Client: The target is the CdiI immunity protein domain-containing protein from Arthrobacter: MQFETAYTAMTTSFLTLREVHLHYLNSGGSFDELEVDAYLHGLAPLPREERNCLAQALNELLDDLLAAGLPACAARATYSGSFPADGDQGVGRVDATVAGGTVLG

The starting nanobody is: QVQLVESGGGLVQPGGSLRLSCAASGFIFRILVMGWYRQAPGKQRELVARFINFRIAEYADSVKGRFTISGDNAKNTVYLQMNSLKPEDTAVYYCNAKIRRGLGPSSIYDYWGQGTQVTVSS

The predicted pose of the binder on its target:
């Protein structure tokens, strides 16, 4: 499920809900922290565009952690709809970011 | 502005103990790492210990088993308990933090304290 990949990315990377939600808002998201929290726990849905906005915000925060030399989840938050499921065409792996969004290192 | 303030340095005999603290103040969204580096005269600054996400401790090999890093996330503060001190631990100890200050990409910044002297001598 899409919410599970987002939850795993957040928790494995030690990202707080607050910092994820604020970047999600900055990226054009429109739902409040409680609603996003409910979605991440599988308790309530979000519209597809909002789920994808959240996934993108998470993946950008993962990139920031990696650039700063900090631990981050190896797996990306996933997208729904017509977004491609892979980045640099890893064998049997897909990156959450499209077209070269893979963080190697 | 973000400011790191160290305290707890001083003079101690070999085998003694000291406890350093470092408190971060100012506009802080989230502290990602706090820790300690040290620099002895004529040497390069080296990592002593760091506390990642107020959960994961990492130590230099030379201090493992003698030093313990801990923290209080609510106070933006980390502590370094230094036991079984040796003359080679003599150095200026600097607090370092990686701090997220805002929104958007690339909002993680490095900060350094002014340092506190630790001297271990008989």
């Amino acid at each position: 499920m899409q919410f599970e990949t987002a939850y795993t990315a957040m928790t494995t990377s030690f990202l707080t809900l607050r910092e994820v939600h604020l970047h999600y808002l900055n990226s054009g998201g429109s739902f409040d922290e409680l609603e996003v929290d409910a979605y991440l726990h599988g308790l309530a849905p979000l519209p597809r565009e909002e789920r994808n906005c959240l996934a993108q915000a998470l993946n950008e925060l993962l990139d920031d952690l990696l650039a700063a030399g900090l631990p981050a989840c190896a797996a990306r938050a996933t997208y729904s709809g017509s977004f491609p499921a892979d980045g640099d065409q890893g064998v049997g792996r897909v990156d959450a970011t499209v077209a070269g969004g893979t963080v190697l290192g | 502005q973000v400011q790191l303030v160290e305290s707890g340095g001083g003079l101690v005999q070999p085998g003694g103990s000291l406890r350093l603290s470092c408190a971060a103040s100012g506009f802080i969204f989230r502290i990602l790492v706090m820790g300690w580096y040290r620099q002895a005269p004529g040497k390069q600054r080296e990592l002593v210990a760091r506390f990642i996400n107020f959960r994961i401790a990492e130590y230099a090999d030379s201090v493992k088993g003698r030093f313990t890093i801990s923290g209080d996330n609510a106070k933006n503060t980390v502590y370094l308990q230094m036991n079984s001190l040796k003359p080679e631990d003599t150095a200026v100890y600097y607090c370092n933090a990686k701090i997220r200050r805002g929104l958007g990409p690339s909002s993680i910044y490095d900060y350094w304290g002014q340092g506190t002297q630790v001297t271990v001598s008989s």

Where is the site?

Consultant: It spans target helix residues Ser13, Arg18, Glu19, Leu22, His23, Asn26, Glu60, Leu61, Asp64, Leu65 and Ala68, and loop residues Phe14, Leu15, Thr16, Gly69, Leu70 and Pro71. Numbering is sequential along each chain, without antibody conventions. All structures and binding changes here are computed predictions, not observations. The starting nanobody, our initial working design, has no reliable pose on the target.

Client: Round 1 makes the binder replacements Phe29Gln and Val33Lys in CDR1. What happens?

Consultant: Predicted affinity is lower. Both trade a hydrophobic side chain for a polar one, but with no dependable pose before or after, contacts cannot explain the loss.

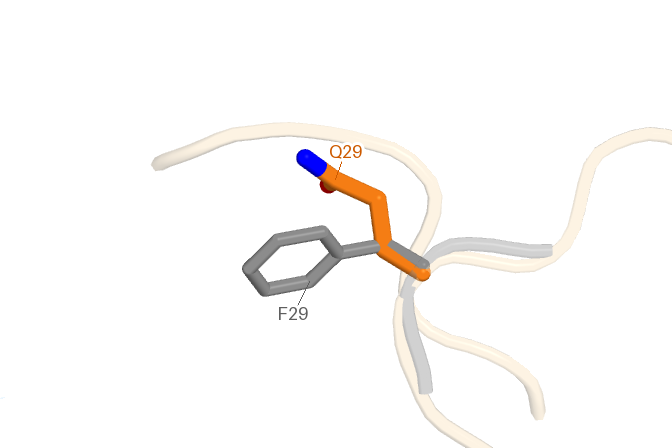
Phe29Gln, with the old binder overlaid on the new pose; close-ups show old side chains gray, new ones orange and target residues blue, though none is near enough here. Here and below, any dashes link polar atoms that lie close in one sampled model; the text goes by what most predictions agree on, which may be fewer bonds.

Client: Round 2 combines Val33Leu with Arg100Tyr and Pro105Thr in CDR3.

Consultant: That is expected to hurt. It enlarges one side chain, removes a charge and frees a constrained backbone, and their effects cannot be separated.

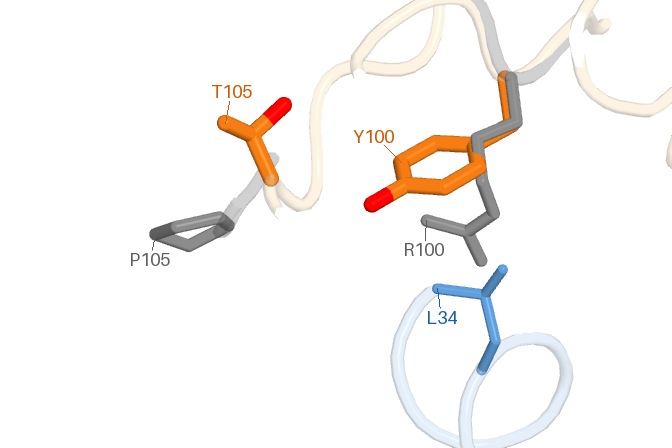
Arg100Tyr and Pro105Thr with target Leu34, the old binder overlaid on the new pose.

Client: What about Gly104Leu in round 3?

Consultant: Predicted binding is reduced. Glycine allows backbone turns that leucine resists, which may matter in CDR3, though the placement stays uncertain.

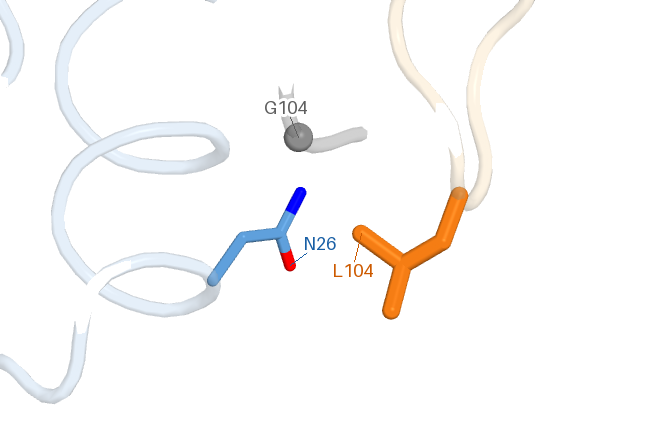
Gly104Leu with target Asn26, the old binder overlaid on the new pose.

Client: And Arg30Gln in round 4?

Consultant: It is predicted to be damaging. CDR1 keeps a polar side chain but loses a positive charge, which could be useful at a site with several acidic residues.

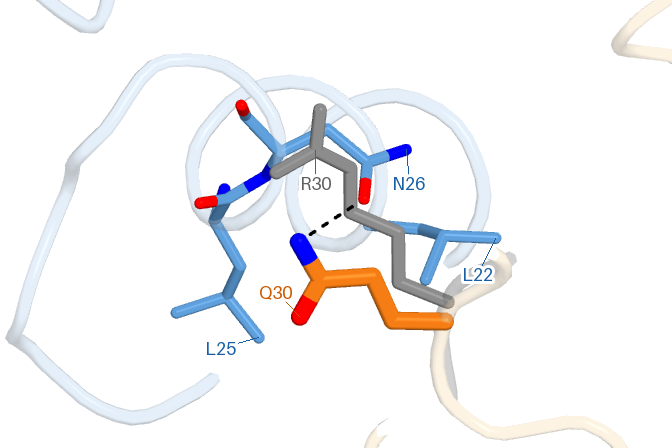
Arg30Gln with target Leu22, Leu25 and Asn26, the old binder overlaid on the new pose.

Client: Round 5 is Arg100Lys.

Consultant: Predicted affinity falls. The charge survives, so arginine's broader hydrogen-bonding group may matter, but there is no settled pose to confirm that.

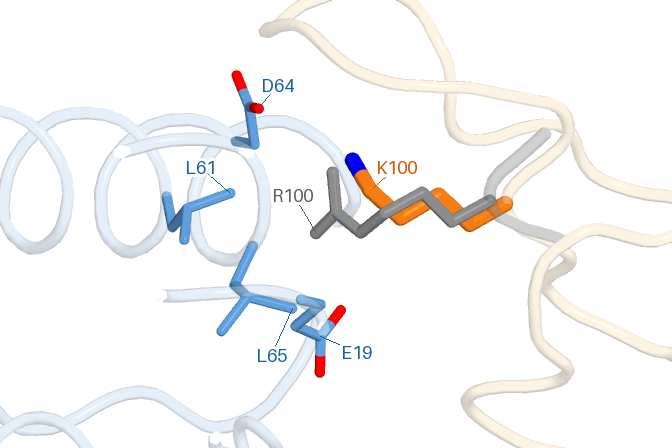
Arg100Lys with target Glu19, Leu61, Asp64 and Leu65.

Client: How does Leu32Ile fare in round 6?

Consultant: It is expected to hurt. These side chains are equal in size and differ in branching, suggesting that this CDR1 position is sensitive to shape.

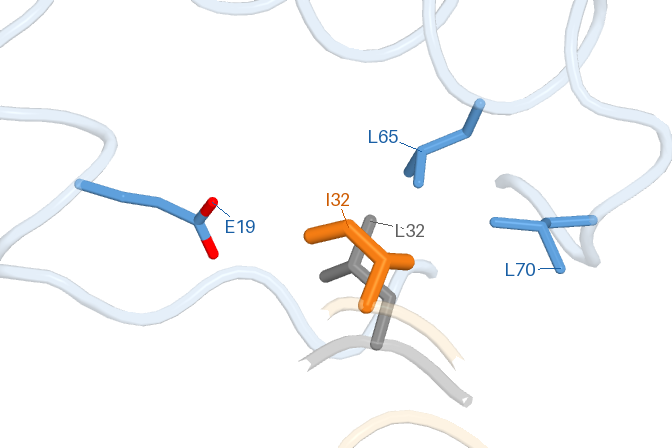
Leu32Ile with target Glu19, Leu65 and Leu70.

Client: Round 7 brings Val33Ile, Leu103Val and Ile108Glu.

Consultant: Together they are predicted to be damaging. Putting a charge at hydrophobic position 108 is the sharpest chemical change, but it cannot be blamed alone.

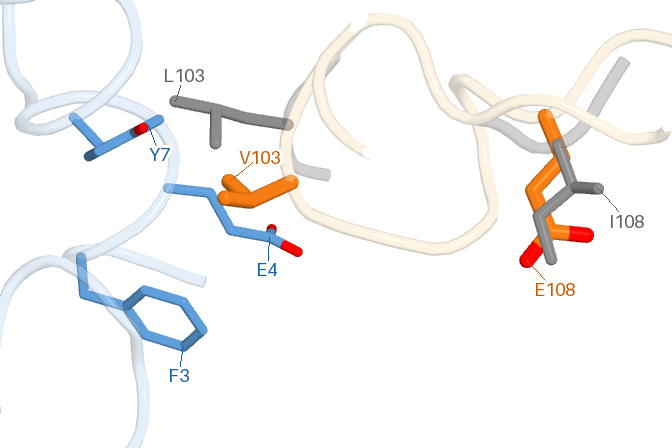
Leu103Val and Ile108Glu with target Phe3, Glu4 and Tyr7, the old binder overlaid on the new pose.

Client: Round 8 turns to CDR2 with Ile56Leu.

Consultant: Predicted binding is about unchanged. Size and hydrophobicity are preserved, and the nanobody still has no clear placement. The working design keeps Ile56.

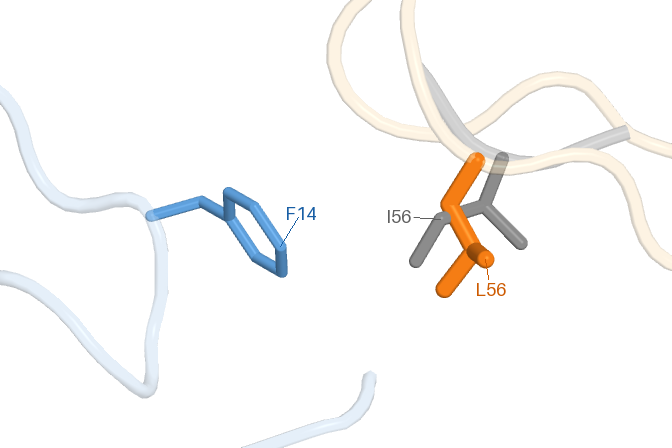
Ile56Leu with target Phe14.

Client: What does Val33Ile do alone in round 9?

Consultant: Predicted affinity is lower. Every larger residue tried at 33 has been in a losing design, and this isolated case hints that extra bulk is unwelcome.

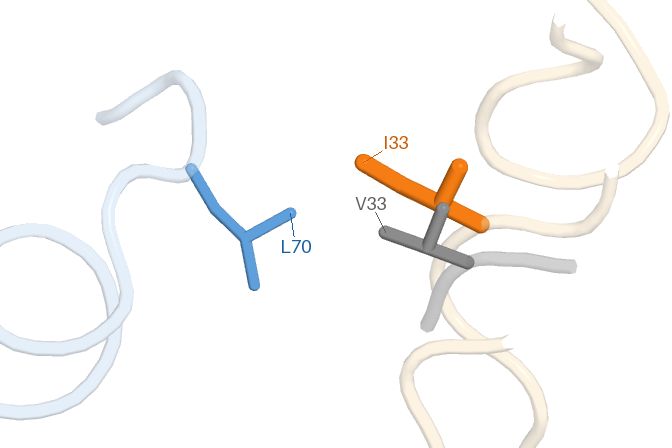
Val33Ile with target Leu70.

Client: Round 10 is Gly104Thr.

Consultant: Predicted binding drops. A polar side chain fails here as the hydrophobic leucine did, consistent with a need for glycine's small size or flexibility.

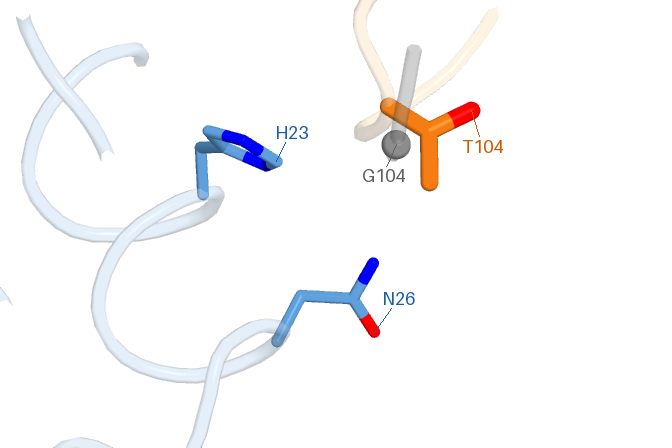
Gly104Thr with target His23 and Asn26.

Client: Round 11 combines Phe29Lys, Ile52Leu and Ile108Phe.

Consultant: The set is expected to hurt. All three CDRs change at once and the pose remains unresolved, so the cause is unclear.

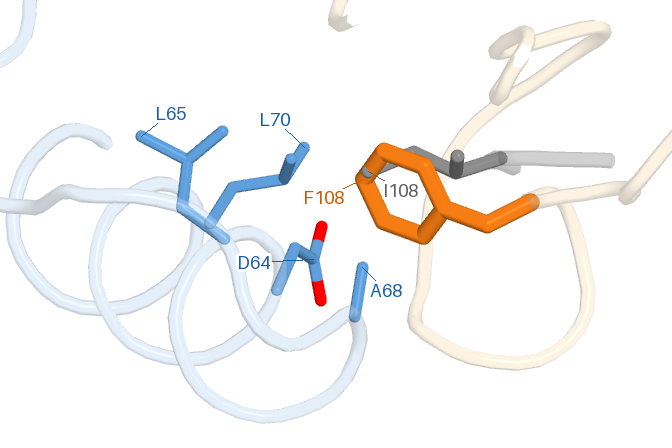
Ile108Phe with target Asp64, Leu65, Ala68 and Leu70.

Client: And Leu32Gly with Asn53Asp in round 12?

Consultant: Predicted affinity goes down. CDR1 loses a hydrophobic side chain while CDR2 gains a negative charge, and either could be responsible.

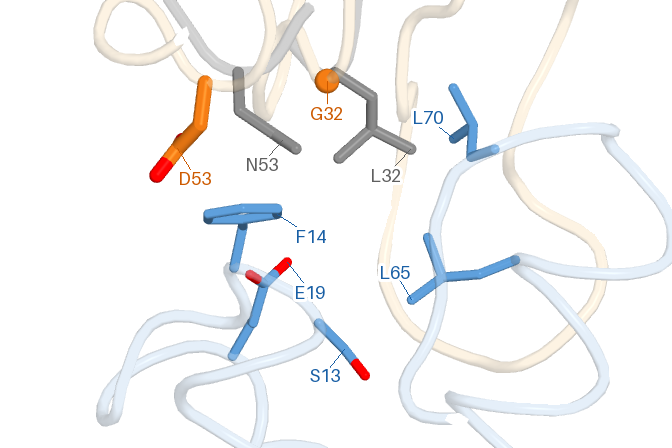
Leu32Gly and Asn53Asp with target Ser13, Phe14, Glu19, Leu65 and Leu70.

Client: Round 13 tries Phe29Tyr.

Consultant: It is predicted to be damaging. Only a hydroxyl is added to the ring, and no trustworthy contacts show why that matters.

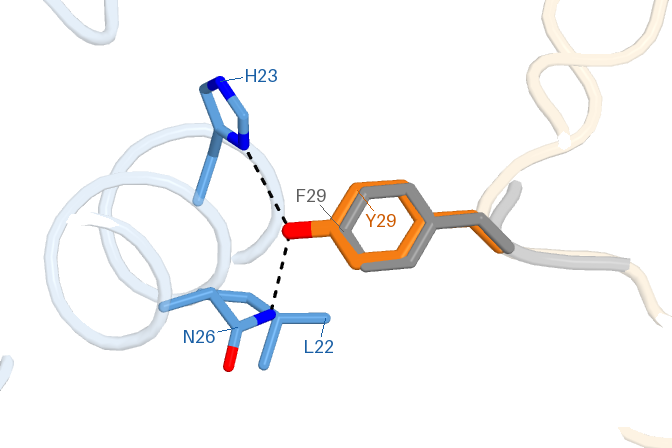
Phe29Tyr with target Leu22, His23 and Asn26, the old binder overlaid on the new pose.

Client: Round 14 has Leu32Ile, Leu103Ile and Gly104Val.

Consultant: Predicted binding is reduced. Leu32Ile and other replacements of Gly104 already fared worse alone, so this says little about position 103.

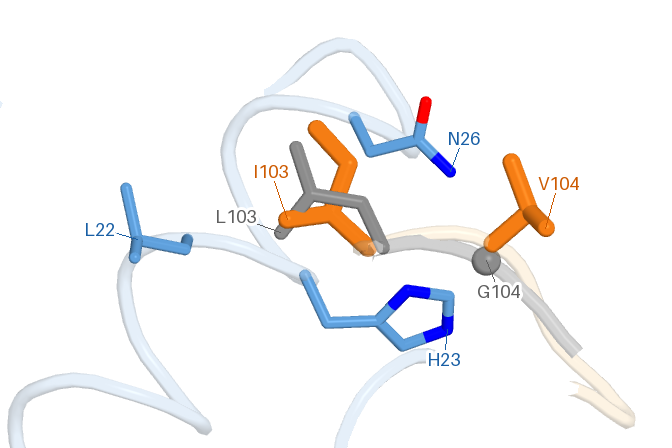
Leu103Ile and Gly104Val with target Leu22, His23 and Asn26.

Client: What about Leu32His in round 15?

Consultant: That is expected to hurt. A polar ring is no substitute for leucine here, though the pose is too uncertain to say why. The working design is still the starting sequence.

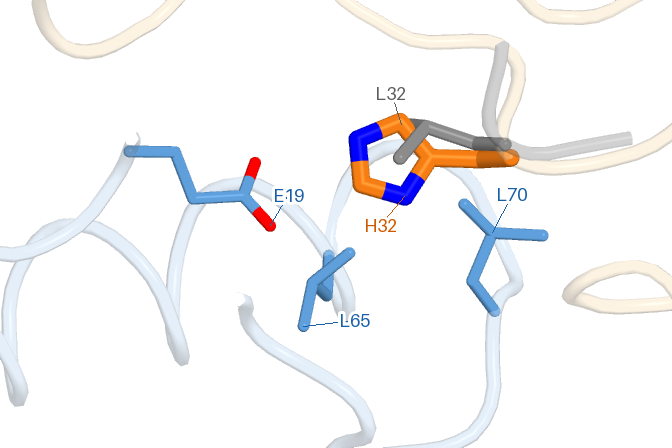
Leu32His with target Glu19, Leu65 and Leu70.

Client: Round 16 pairs Leu103Pro with Ser106Arg.

Consultant: The pair is predicted to be advantageous, and both enter the working design. A credible pose now appears. Binder Pro103 rests against target Leu22, and the backbone of binder Arg106 hydrogen-bonds to target Asp64. Proline may stiffen CDR3 while supplying a hydrophobic surface, and arginine suits an acidic neighborhood, but neither can be credited separately.

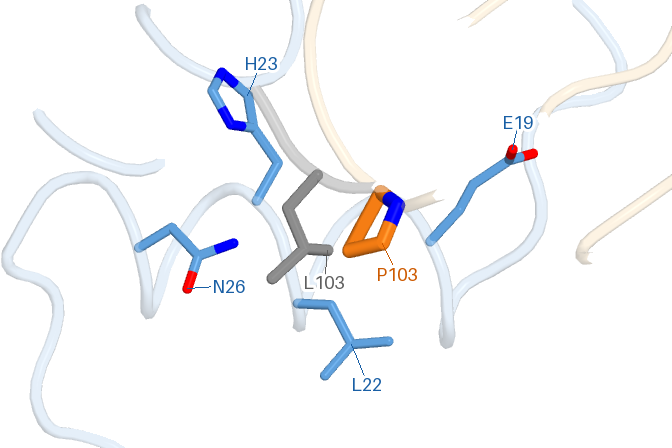
Leu103Pro with target Glu19, Leu22, His23 and Asn26.

Client: Round 17 is Arg30Trp.

Consultant: Predicted affinity is much lower. Binder Arg30 forms a salt bridge with target Glu19, hydrogen-bonds to the Phe14 backbone, and lies against Thr16 and Glu19. With tryptophan, the pose becomes unreliable again. Like glutamine earlier, it cannot supply the salt bridge, suggesting that arginine is an anchor. Arg30 stays.

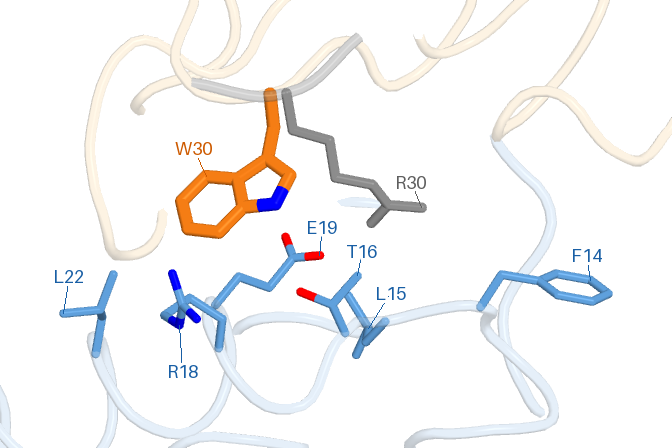
Arg30Trp with target Phe14, Leu15, Thr16, Arg18, Glu19 and Leu22.

Client: And Val33Ala in round 18?

Consultant: Predicted binding is greatly improved, and Ala33 joins the working design. Valine packs against target Leu70, whereas alanine only grazes it. The gains lie elsewhere: binder Arg50 and Lys98 hydrogen-bond to the backbones of target Gly69 and Ala68, respectively, and binder Ile108 meets target Leu65. Binder Arg30 loses its packing against Glu19.

Less bulk probably lets this target loop settle closer, which fits the poorer results with larger residues at 33.

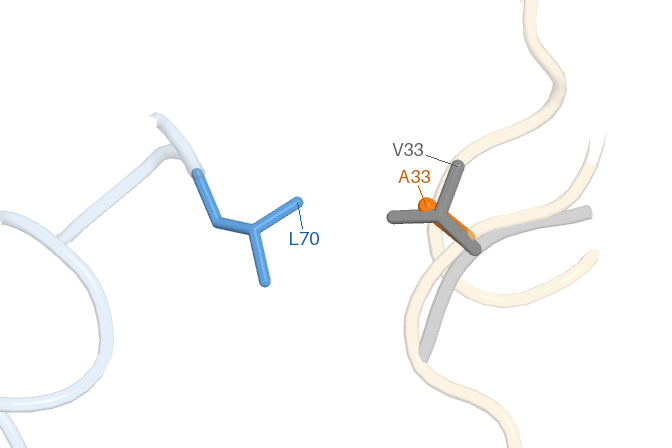
Val33Ala with target Leu70.

Client: Round 19 combines Phe29Gly, Pro105Asp and Tyr109Glu.

Consultant: They are expected to help, and all are kept. Binder Phe29 lies against target Glu19 and Leu22, and binder Pro105 against His23, but their replacements make no lasting target contact. Position 109 makes none before or after.

Instead, binder Arg100 now packs against target Glu19 and Pro103 against Arg18. Binder Arg106 gains a hydrogen bond to His23 and loses its backbone bond to Asp64. Removing the ring at 29 may make room for CDR3, but the effects of the three replacements are entangled.

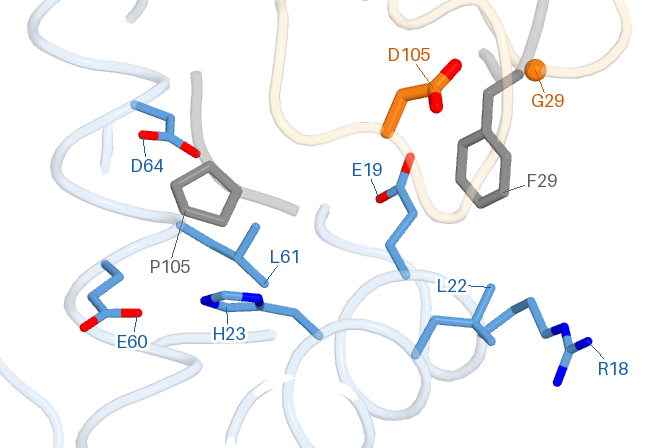
Phe29Gly and Pro105Asp with target Arg18, Glu19, Leu22, His23, Glu60, Leu61 and Asp64.

Client: Which design is best overall?

Consultant: The one carrying Phe29Gly, Val33Ala, Leu103Pro, Pro105Asp, Ser106Arg and Tyr109Glu. Its modelled interface is confident, and its predicted binding is far better than at the start.

Its sequence is: QVQLVESGGGLVQPGGSLRLSCAASGFIGRILAMGWYRQAPGKQRELVARFINFRIAEYADSVKGRFTISGDNAKNTVYLQMNSLKPEDTAVYYCNAKIRRGPGDRSIEDYWGQGTQVTVSS

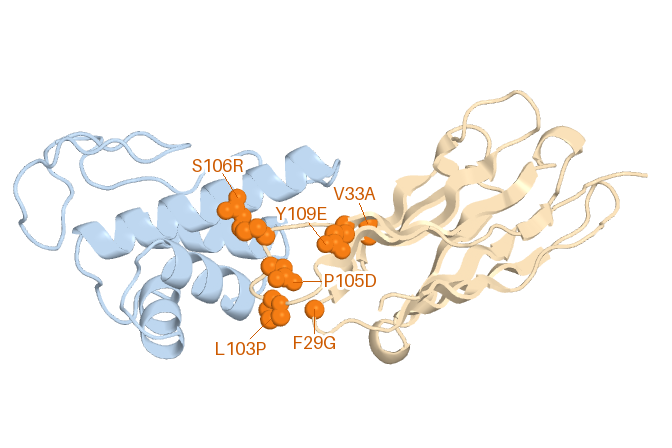
The whole final complex, with the target pale blue, the binder pale orange and side chains that differ from the start as orange spheres.

Client: So what does this target want from a binder?

Consultant: The predictions favor arginines facing its acidic residues. Binder Arg30 and Arg100 form salt bridges with target Glu19, and binder Arg106 with Glu60 and Asp64. Long basic side chains, binder Arg50 and Lys98, also donate hydrogen bonds to the target backbone at Gly69 and Ala68.

Its nonpolar surfaces suit hydrophobic partners. Binder Leu32 and Ile108 meet target Leu70, with Ile108 also covering Leu65 and Ala68. Binder Pro103 sits against Leu22 and Arg18, and Ile52 against Pro71, while Asn53, Arg55 and Ile56 contact target Phe14.

The predictions also favor a small residue at binder position 33 and glycine at 104, with glycine at 29 supported only in combination. They argue against adding bulk at 33 or replacing Arg30, Leu32 or Arg100, even conservatively, although much of that evidence comes from designs with uncertain poses.